Minibinder variants against a Leotiomyceta serine hydrolase domain-containing protein

A loop proline is the landmark of this site on a serine hydrolase domain-containing protein from Leotiomyceta, offering both a ring to pack against and a backbone carbonyl to accept a hydrogen bond. A 92-residue minibinder lays its third helix across it. All structures here are computed, and each effect on binding is a judgment from a predicted interface, not a measurement.

Target sequence: MHFLCLHGVGTNARILELQTVALRYGLGPGHTYDFVEGAVEHPMEPHISNLVSPGDTFHAYFEPASGHSMLRALQDLENLIEEADPPYDAVLGFSHGSTLVATMLLKPNRVYLPFKLAVFFSAGMAADHEALKDDHVKILHPKPGQKITIPTAHVYAANDEVSPGQGKLLEELCDSRSTYVSFHQLGHQIPGTGDKKDLAAALGAVRRAIEEAEEGISG

Starting binder: SSRAEKKLEKSKLPEKIKEKLLKLMKWVEEAVEEAEDNEYKVSLIQAHFSHDLSQLFMIWRAGKGGKEAEKIVNKKVDEMKERLKEVEERVK

Folding the sequences together gives this model.
């Protein structure tokens, strides 16, 4: 699968590439990944100091408190997806990146999107689309039937202190028959080689979602 | 104290605003305890509070501690309180 990958607030594309090394190795060959960097400069996330290199800059896709900034980011993301060659098959988001992805996928009357799969790490919940028009970023209050229906994988800590509760809220907006979940106790992180059981569980959830998505393609 | 309380204590927010937020944090703790084993309700309360608090800190930092930022942030605390009560009542 060809993945579009979105990083967390106060990080960057290179940091997400590092955070996913173990996962990507475990998924094996046959997948490609585009790590897209947010255009908005932002202060460094305090909990990633071990992944930082000299000369790193830190980014967001939108100003976290500006609904108009997020509307611009959604439009830019839709344009990037439309222009992609080859087209993306899958999307992967971490935290803030998950918020943008989920908001795009849950948008009422949205344009066609090519994704057969979404993967969410330490997910942020989708934003309320009406609030964005008034320049507010508020957690979505879902309408009846508002769901993500493509296969999804969710990997998060039950007691995530950075975005508490948001992973569960997003999971509940996905079709339960096509939702694959892995829990860990690592906090606001993606499991790595130092966390063998949690990494294996994360790989299991992601592989099941990939397999379901590929069965739908090859059908 | 929670990670959120520690971040609040270290912040440069005006003391009146800190006091409002500490009272709201206590309310959130009590609401989560009353929700008990309702994982969805606990998640909803925690997500809304942490999201709004994170935005409050970003607004405050962007305003560089100015009088306009103080007014916006003070209003946001009152809005957070009202939203959390609404969220808590929405799920039984």
């Amino acid at each position: 699968m060809h993945f579009l990958c979105l990083h967390g607030v106060g990080t960057n594309a290179r940091i997400l590439e590092l955070q996913t090394v173990a996962l990507r190795y475990g998924l094996g060959p046959g997948h490609t990944y585009d790590f897209v960097e947010g255009a908005v400069e932002h202060p460094m996330e305090p909990h990633i100091s071990n992944l930082v290199s000299p000369g790193d800059t830190f980014h967001a896709y939108f100003e976290p408190a500006s609904g108009h900034s997020m509307l611009r980011a959604l439009q830019d993301l839709e344009n990037l997806i439309e222009e992609a060659d080859p087209p993306y098959d899958a999307v992967l988001g971490f935290s803030h990146g998950s918020t943008l992805v989920a908001t795009m996928l849950l948008k009422p009357n949205r344009v066609y999107l090519p994704f057969k799969l979404a993967v969410f790490f330490s997910a942020g919940m989708a934003a309320d689309h009406e609030a964005l028009k008034d320049d507010h970023v508020k957690i979505l209050h879902p309408k009846p039937g508002q769901k993500i229906t493509i296969p999804t994988a969710h990997v998060y800590a039950a007691n995530d202190e950075v975005s508490p509760g948001q992973g569960k809220l997003l999971e509940e907006l996905c079709d339960s028959r096509s939702t694959y979940v892995s829990f860990h106790q690592l906090g606001h992180q993606i499991p790595g080689t130092g966390d063998k059981k949690d990494l294996a569980a994360a790989l299991g959830a992601v592989r099941r979602a990939i397999e379901e998505a590929e069965e739908g393609i090859s059908g | 104290s929670s990670r959120a309380e520690k971040k609040l204590e270290k912040s440069k927010l005006p003391e009146k605003i800190k006091e409002k937020l500490l009272k709201l944090m206590k309310w959130v703790e009590e609401a989560v305890e009353e929700a008990e084993d309702n994982e969805y309700k606990v998640s909803l309360i925690q997500a809304h509070f942490s999201h709004d608090l994170s935005q409050l800190f970003m607004i405050w930092r962007a305003g560089k501690g100015g009088k306009e930022a103080e007014k916006i942030v003070n209003k946001k605390v009152d809005e957070m309180k009202e939203r959390l009560k609404e969220v808590e009542e929405r799920v039984k």

Each mutant is made from the incumbent, the best design so far, and compared with it.

With S50V in place, the binder is predicted to bind far worse. Binder S50, in helix 3, rests against that proline, target P164, and the mutant has no reliable bound pose. Valine adds a branch and removes a hydroxyl, either of which might spoil a close fit to the loop.

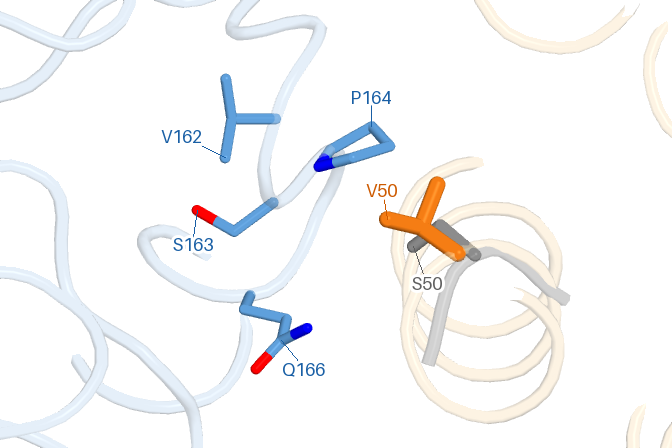
S50V overlaid on the earlier pose near target V162, S163, P164 and Q166, with the old side chain gray, the new one orange and target residues blue. Dashes in these pictures mark polar contacts in a single prediction; only those that persist from model to model count as bonds in the text.

Predicted binding after L44M is far worse than that of the incumbent. Binder L44, in helix 3, makes a nonpolar contact with target L169. Methionine is also nonpolar, though longer and more flexible, yet the mutant cannot be placed with confidence, so no new contacts explain the loss.

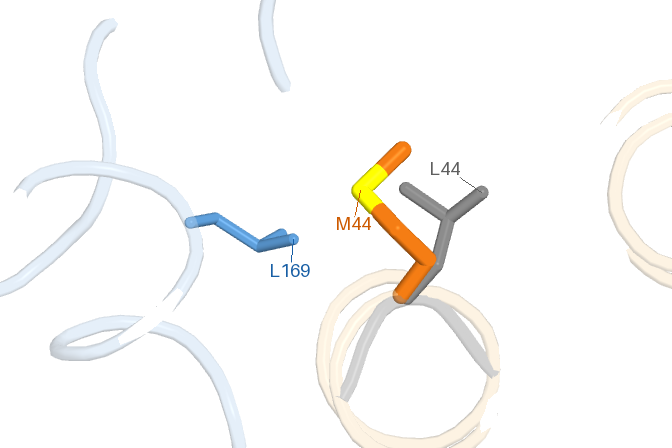
L44M overlaid on the earlier pose, beside target L169.

Here H48R sharply lowers computed binding. Binder H48, a turn further along, lies against target I139, and with arginine no dependable complex emerges. A compact ring probably suits this hydrophobic neighbor better than a long, charged chain.

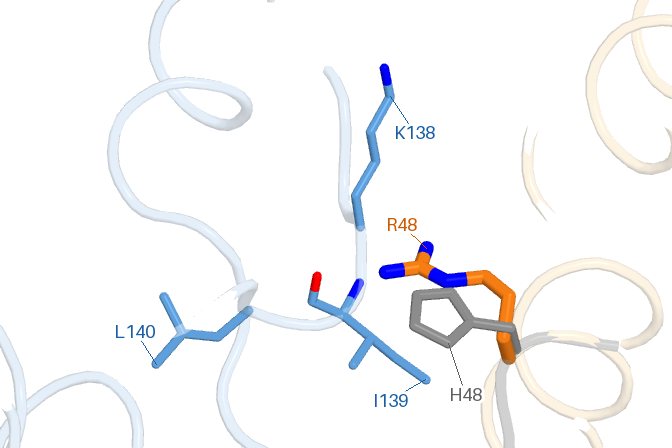
H48R overlaid on the earlier pose, with target K138, I139 and L140.

Consider S43K, which is expected to weaken binding greatly. Binder S43, in helix 3, fits against target G165, K168 and L169, while the mutant's placement is uncertain. Lysine may be too large for so close an approach, and it would bring a positive charge near target K168.

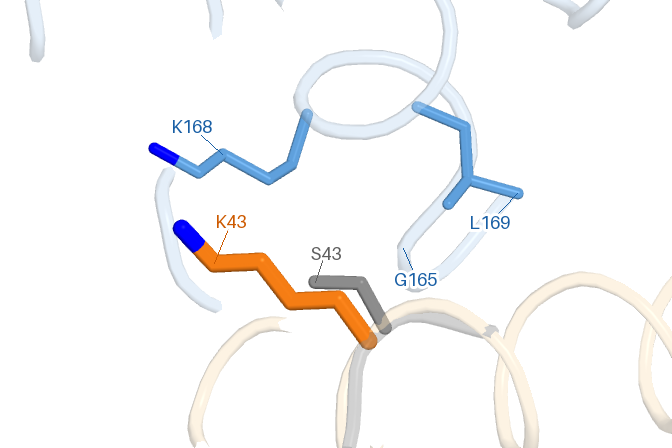
S43K overlaid on the earlier pose, with target G165, K168 and L169.

The binder with R83Q is predicted to outbind the incumbent by a wide margin. Binder R83, in helix 4, holds its positive charge close to target K138, whereas neutral glutamine only grazes that lysine. Relief of repulsion is the likely benefit, even though binder Q46 loses contact with target P164. This mutant replaces the starting design as the incumbent.

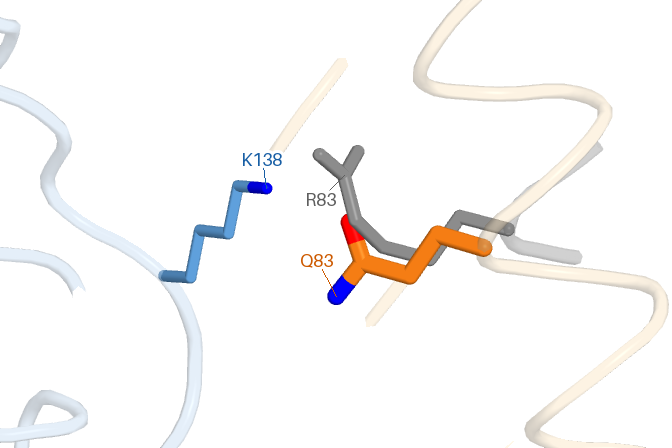
R83Q beside target K138.

What S43T does is cut modelled binding severely. In the incumbent, binder S43 touches target G165 and K168, and with threonine there is no trustworthy pose. Threonine keeps the hydroxyl and adds only a methyl group, so, taken with the lysine result, this suggests a lack of room.

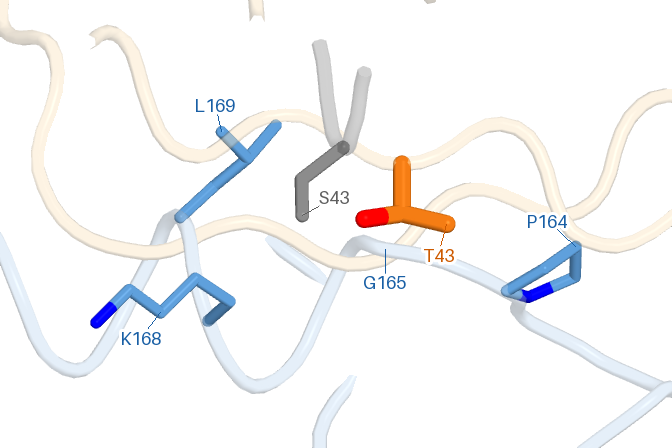
S43T overlaid on the earlier pose, with target P164, G165, K168 and L169.

With R90K in place, the binder is expected to bind worse. Binder R90, in helix 4, lies against target H141 and hydrogen bonds to it. The shorter lysine finds no lasting partner, although binder Q46 returns to target P164. The lost histidine contact is the visible difference, but one swap cannot establish it as the cause.

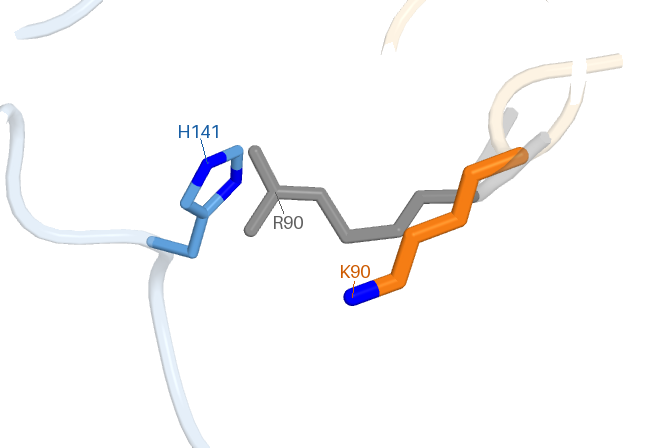
R90K beside target H141.

Computed binding after H51W is far better than that of the incumbent. Binder H51, in helix 3, touches target I139 and hydrogen bonds to the backbone of target V137. Tryptophan keeps both interactions and also packs against target T99, M125, A126, A127, V137, K138 and Q166. Its larger ring system appears to fill a partly nonpolar pocket while still offering an NH donor.

Nearby, binder S50 gains contact with target S163 and a hydrogen bond to the backbone of target P164, while a few contacts lapse, including that of binder Y40 with target E172. H51W joins R83Q in the incumbent.

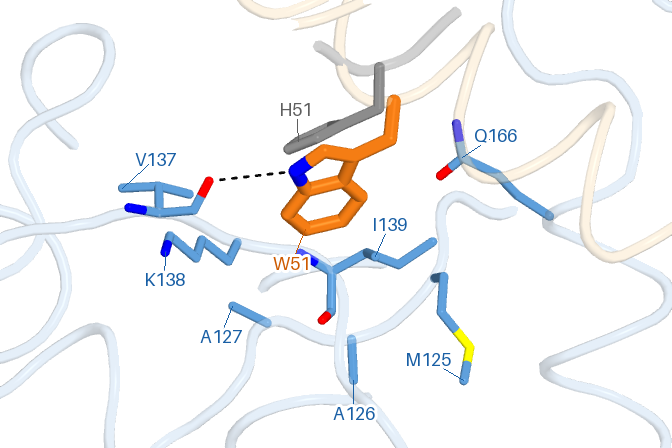
H51W among target M125, A126, A127, V137, K138, I139 and Q166.

Here R3Y keeps predicted binding about steady. Binder R3, in helix 1, forms a salt bridge with target E161. The tyrosine mutant instead has a backbone hydrogen bond to that glutamate and leans on both it and target V162. Binder R61 also gains hydrogen bonds to the target backbone at P43 and M44. The exchange seems roughly even, and the incumbent stays.

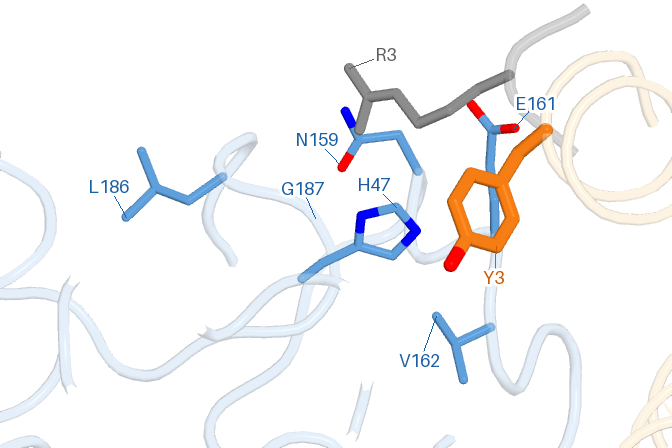
R3Y near target H47, N159, E161 and V162.

Consider R3F, Q46H and S50W, which together worsen modelled binding greatly. Binder F3 touches target E161 without a salt bridge, and binder H46 only brushes target P164. Binder W50 still meets the proline but lacks serine's hydrogen bonds to target P164 and Q166.

Despite new contacts further along helix 3, binder A47 and W51 lose their hydrogen bonds to the target backbone at P164 and V137, respectively. Bulk at binder position 50 may be displacing the helix, but the three swaps cannot be judged separately.

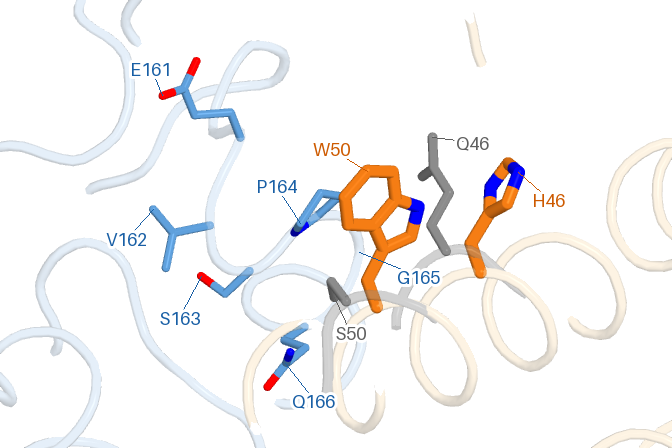
S50W and Q46H along the target stretch from E161 to Q166.

The binder with R90E roughly matches the incumbent in predicted binding. Glutamate gives up arginine's hold on target H141 and has no stable contact of its own. Binder L44 now reaches that histidine, and binder S43 leaves target L169. Since lysine and glutamate both lose the histidine, that loss alone does not explain the R90K result, which also comes from a design without W51. The incumbent is unchanged.

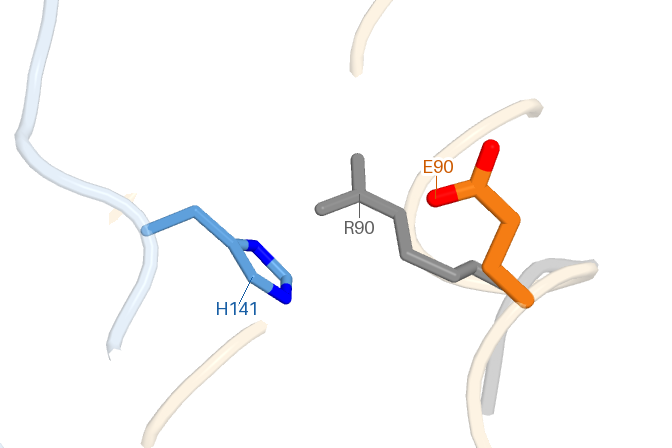
R90E beside target H141.

What R3Y, M58A and R90E do together is boost predicted binding. Binder Y3 trades the salt bridge for a backbone hydrogen bond to target E161 and packing against target H47, E161 and V162, while binder E90 again has no steady partner. In helix 3, binder M58 reaches target V9, H42, P64 and H96, whereas the small alanine sits against target P64 and A65.

Elsewhere, binder Q55 gains a hydrogen bond to the backbone of target P64, binder H48 reaches target H141, and binder R61 switches its salt bridge from target E45 to E63. Alanine may let the helix settle against this loop. R3Y and R90E are each neutral alone, which points toward M58A, but a joint effect is also possible. All three are carried into the incumbent.

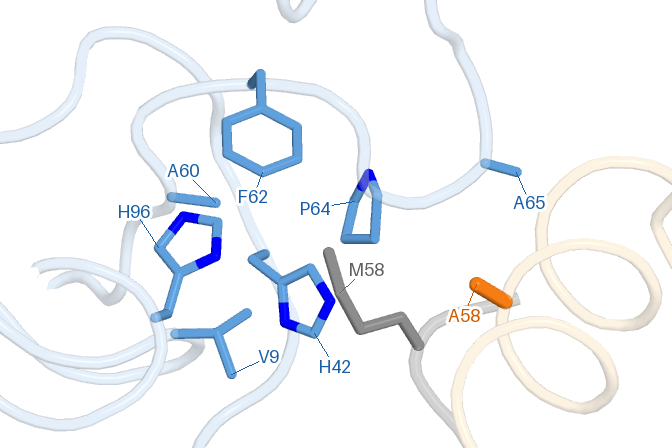
M58A with target V9, H42, P64, A65 and H96.

With Y40F in place, the binder is predicted to bind about as well. Either ring, at this position in helix 3, lies against target L169 and E172, so the hydroxyl seems to add little. The incumbent keeps tyrosine.

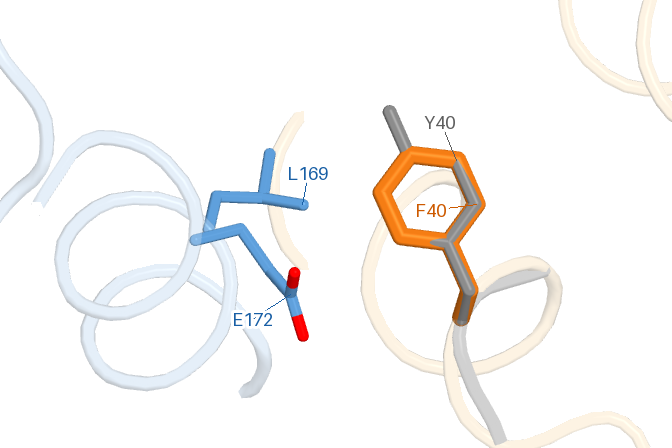
Y40F beside target L169 and E172.

Modelled binding after S1A, L44E and Q83E is on par with that of the incumbent, which stays. At the binder's N terminus, alanine loses a faint contact with target E161, and binder E83 likewise loses glutamine's light touch on target H141. Binder E44 only skims target L169, where leucine packs. The contacts do not explain why glutamate is tolerated here when methionine fares so poorly in the starting design.

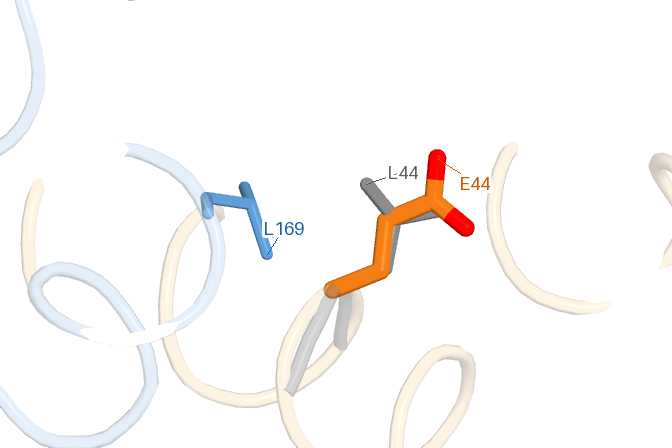
L44E beside target L169.

Here Y3L leaves computed binding about level. Leucine loses tyrosine's contact with target H47 but keeps the packing against target E161 and V162, along with the backbone hydrogen bond to the glutamate. An aromatic ring therefore looks optional, though tyrosine remains in the incumbent.

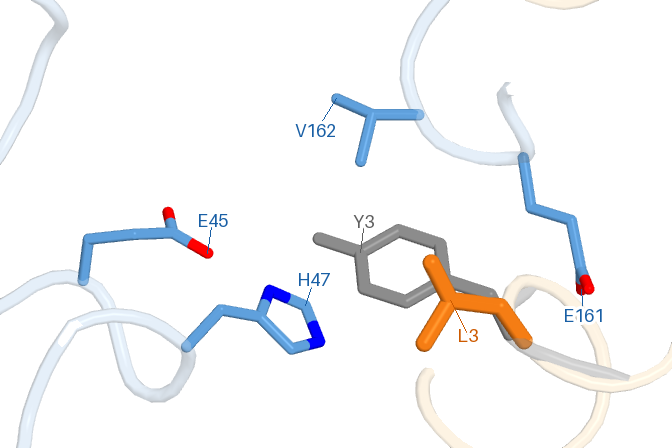
Y3L near target E45, H47, E161 and V162.

Consider Y3E, E39L and W51Y, which as a set are expected to worsen binding. Binder E3 keeps the backbone hydrogen bond but puts a negative charge beside target E161 and loses target H47 and V162. In helix 3, binder L39 drops glutamate's marginal contact with target K168.

Binder Y51 hydrogen bonds to the backbone of target M125 instead of V137 and no longer reaches target T99, A126 or A127. Both charge repulsion and a less well filled pocket could contribute, and none of these swaps is kept.

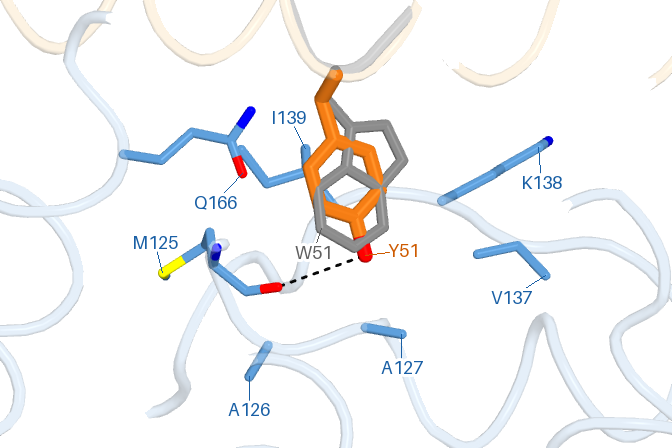
W51Y among target M125, A126, A127, V137, K138, I139 and Q166.

The binder with E39L, S50T and Q55M is predicted to underperform the incumbent. This time binder L39 packs against target K168. Binder T50 keeps the hydrogen bond to target Q166 but loses the one to the backbone of target P164, as well as contact with target S163. Binder M55, in helix 3, touches target P64 and V137 but cannot replace glutamine's hydrogen bond to the P64 backbone. Binder W51 also parts from target Q166. The lost hydrogen bonds may outweigh the added nonpolar contact, though no single swap can be blamed.

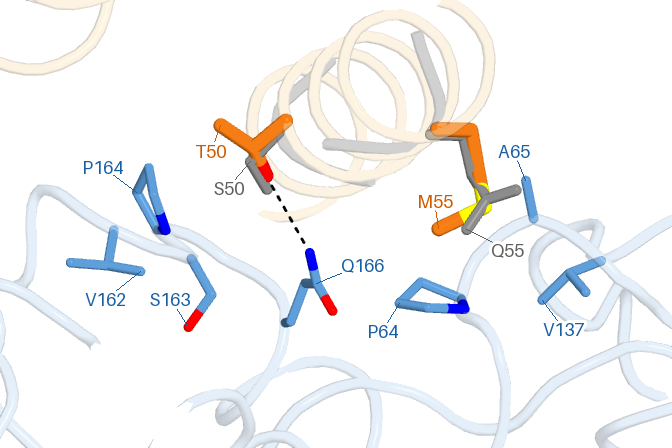
S50T and Q55M with target P64, V137, S163, P164 and Q166.

The best design overall carries R3Y, H51W, M58A, R83Q and R90E. Its interface is modelled with confidence, and it is predicted to bind far better than the starting binder.

Final binder: SSYAEKKLEKSKLPEKIKEKLLKLMKWVEEAVEEAEDNEYKVSLIQAHFSWDLSQLFAIWRAGKGGKEAEKIVNKKVDEMKEQLKEVEEEVK

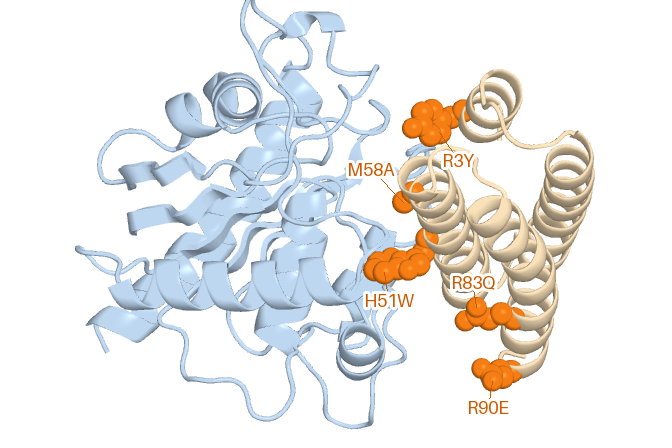
The whole final complex, with the target pale blue, the binder pale orange and side chains that differ from the start as orange spheres.

The predictions favor an interface carried by binder helix 3, with tryptophan at position 51 filling the pocket around target M125, V137 and I139. They favor small side chains along the target stretch from P164 to K168: serine at binder positions 43 and 50, with binder A47 between them making a backbone hydrogen bond to the proline. Binder H48 is preferred to arginine against target I139. Near target P64, the favored arrangement has binder Q55, A58 and R61 supplying a hydrogen bond, a small packing surface and a salt bridge, though their separate contributions are untested.

The edges allow more choice. Binder position 40 takes tyrosine or phenylalanine, position 3 takes tyrosine, leucine or arginine, and position 90 takes arginine or glutamate. The predictions disfavor larger residues at binder positions 43 and 50, methionine at 44, lysine at 90 and a positive charge at 83 facing target K138. On the weaker evidence of combined swaps, they also argue against a smaller ring at binder position 51 and an acidic side chain beside target E161.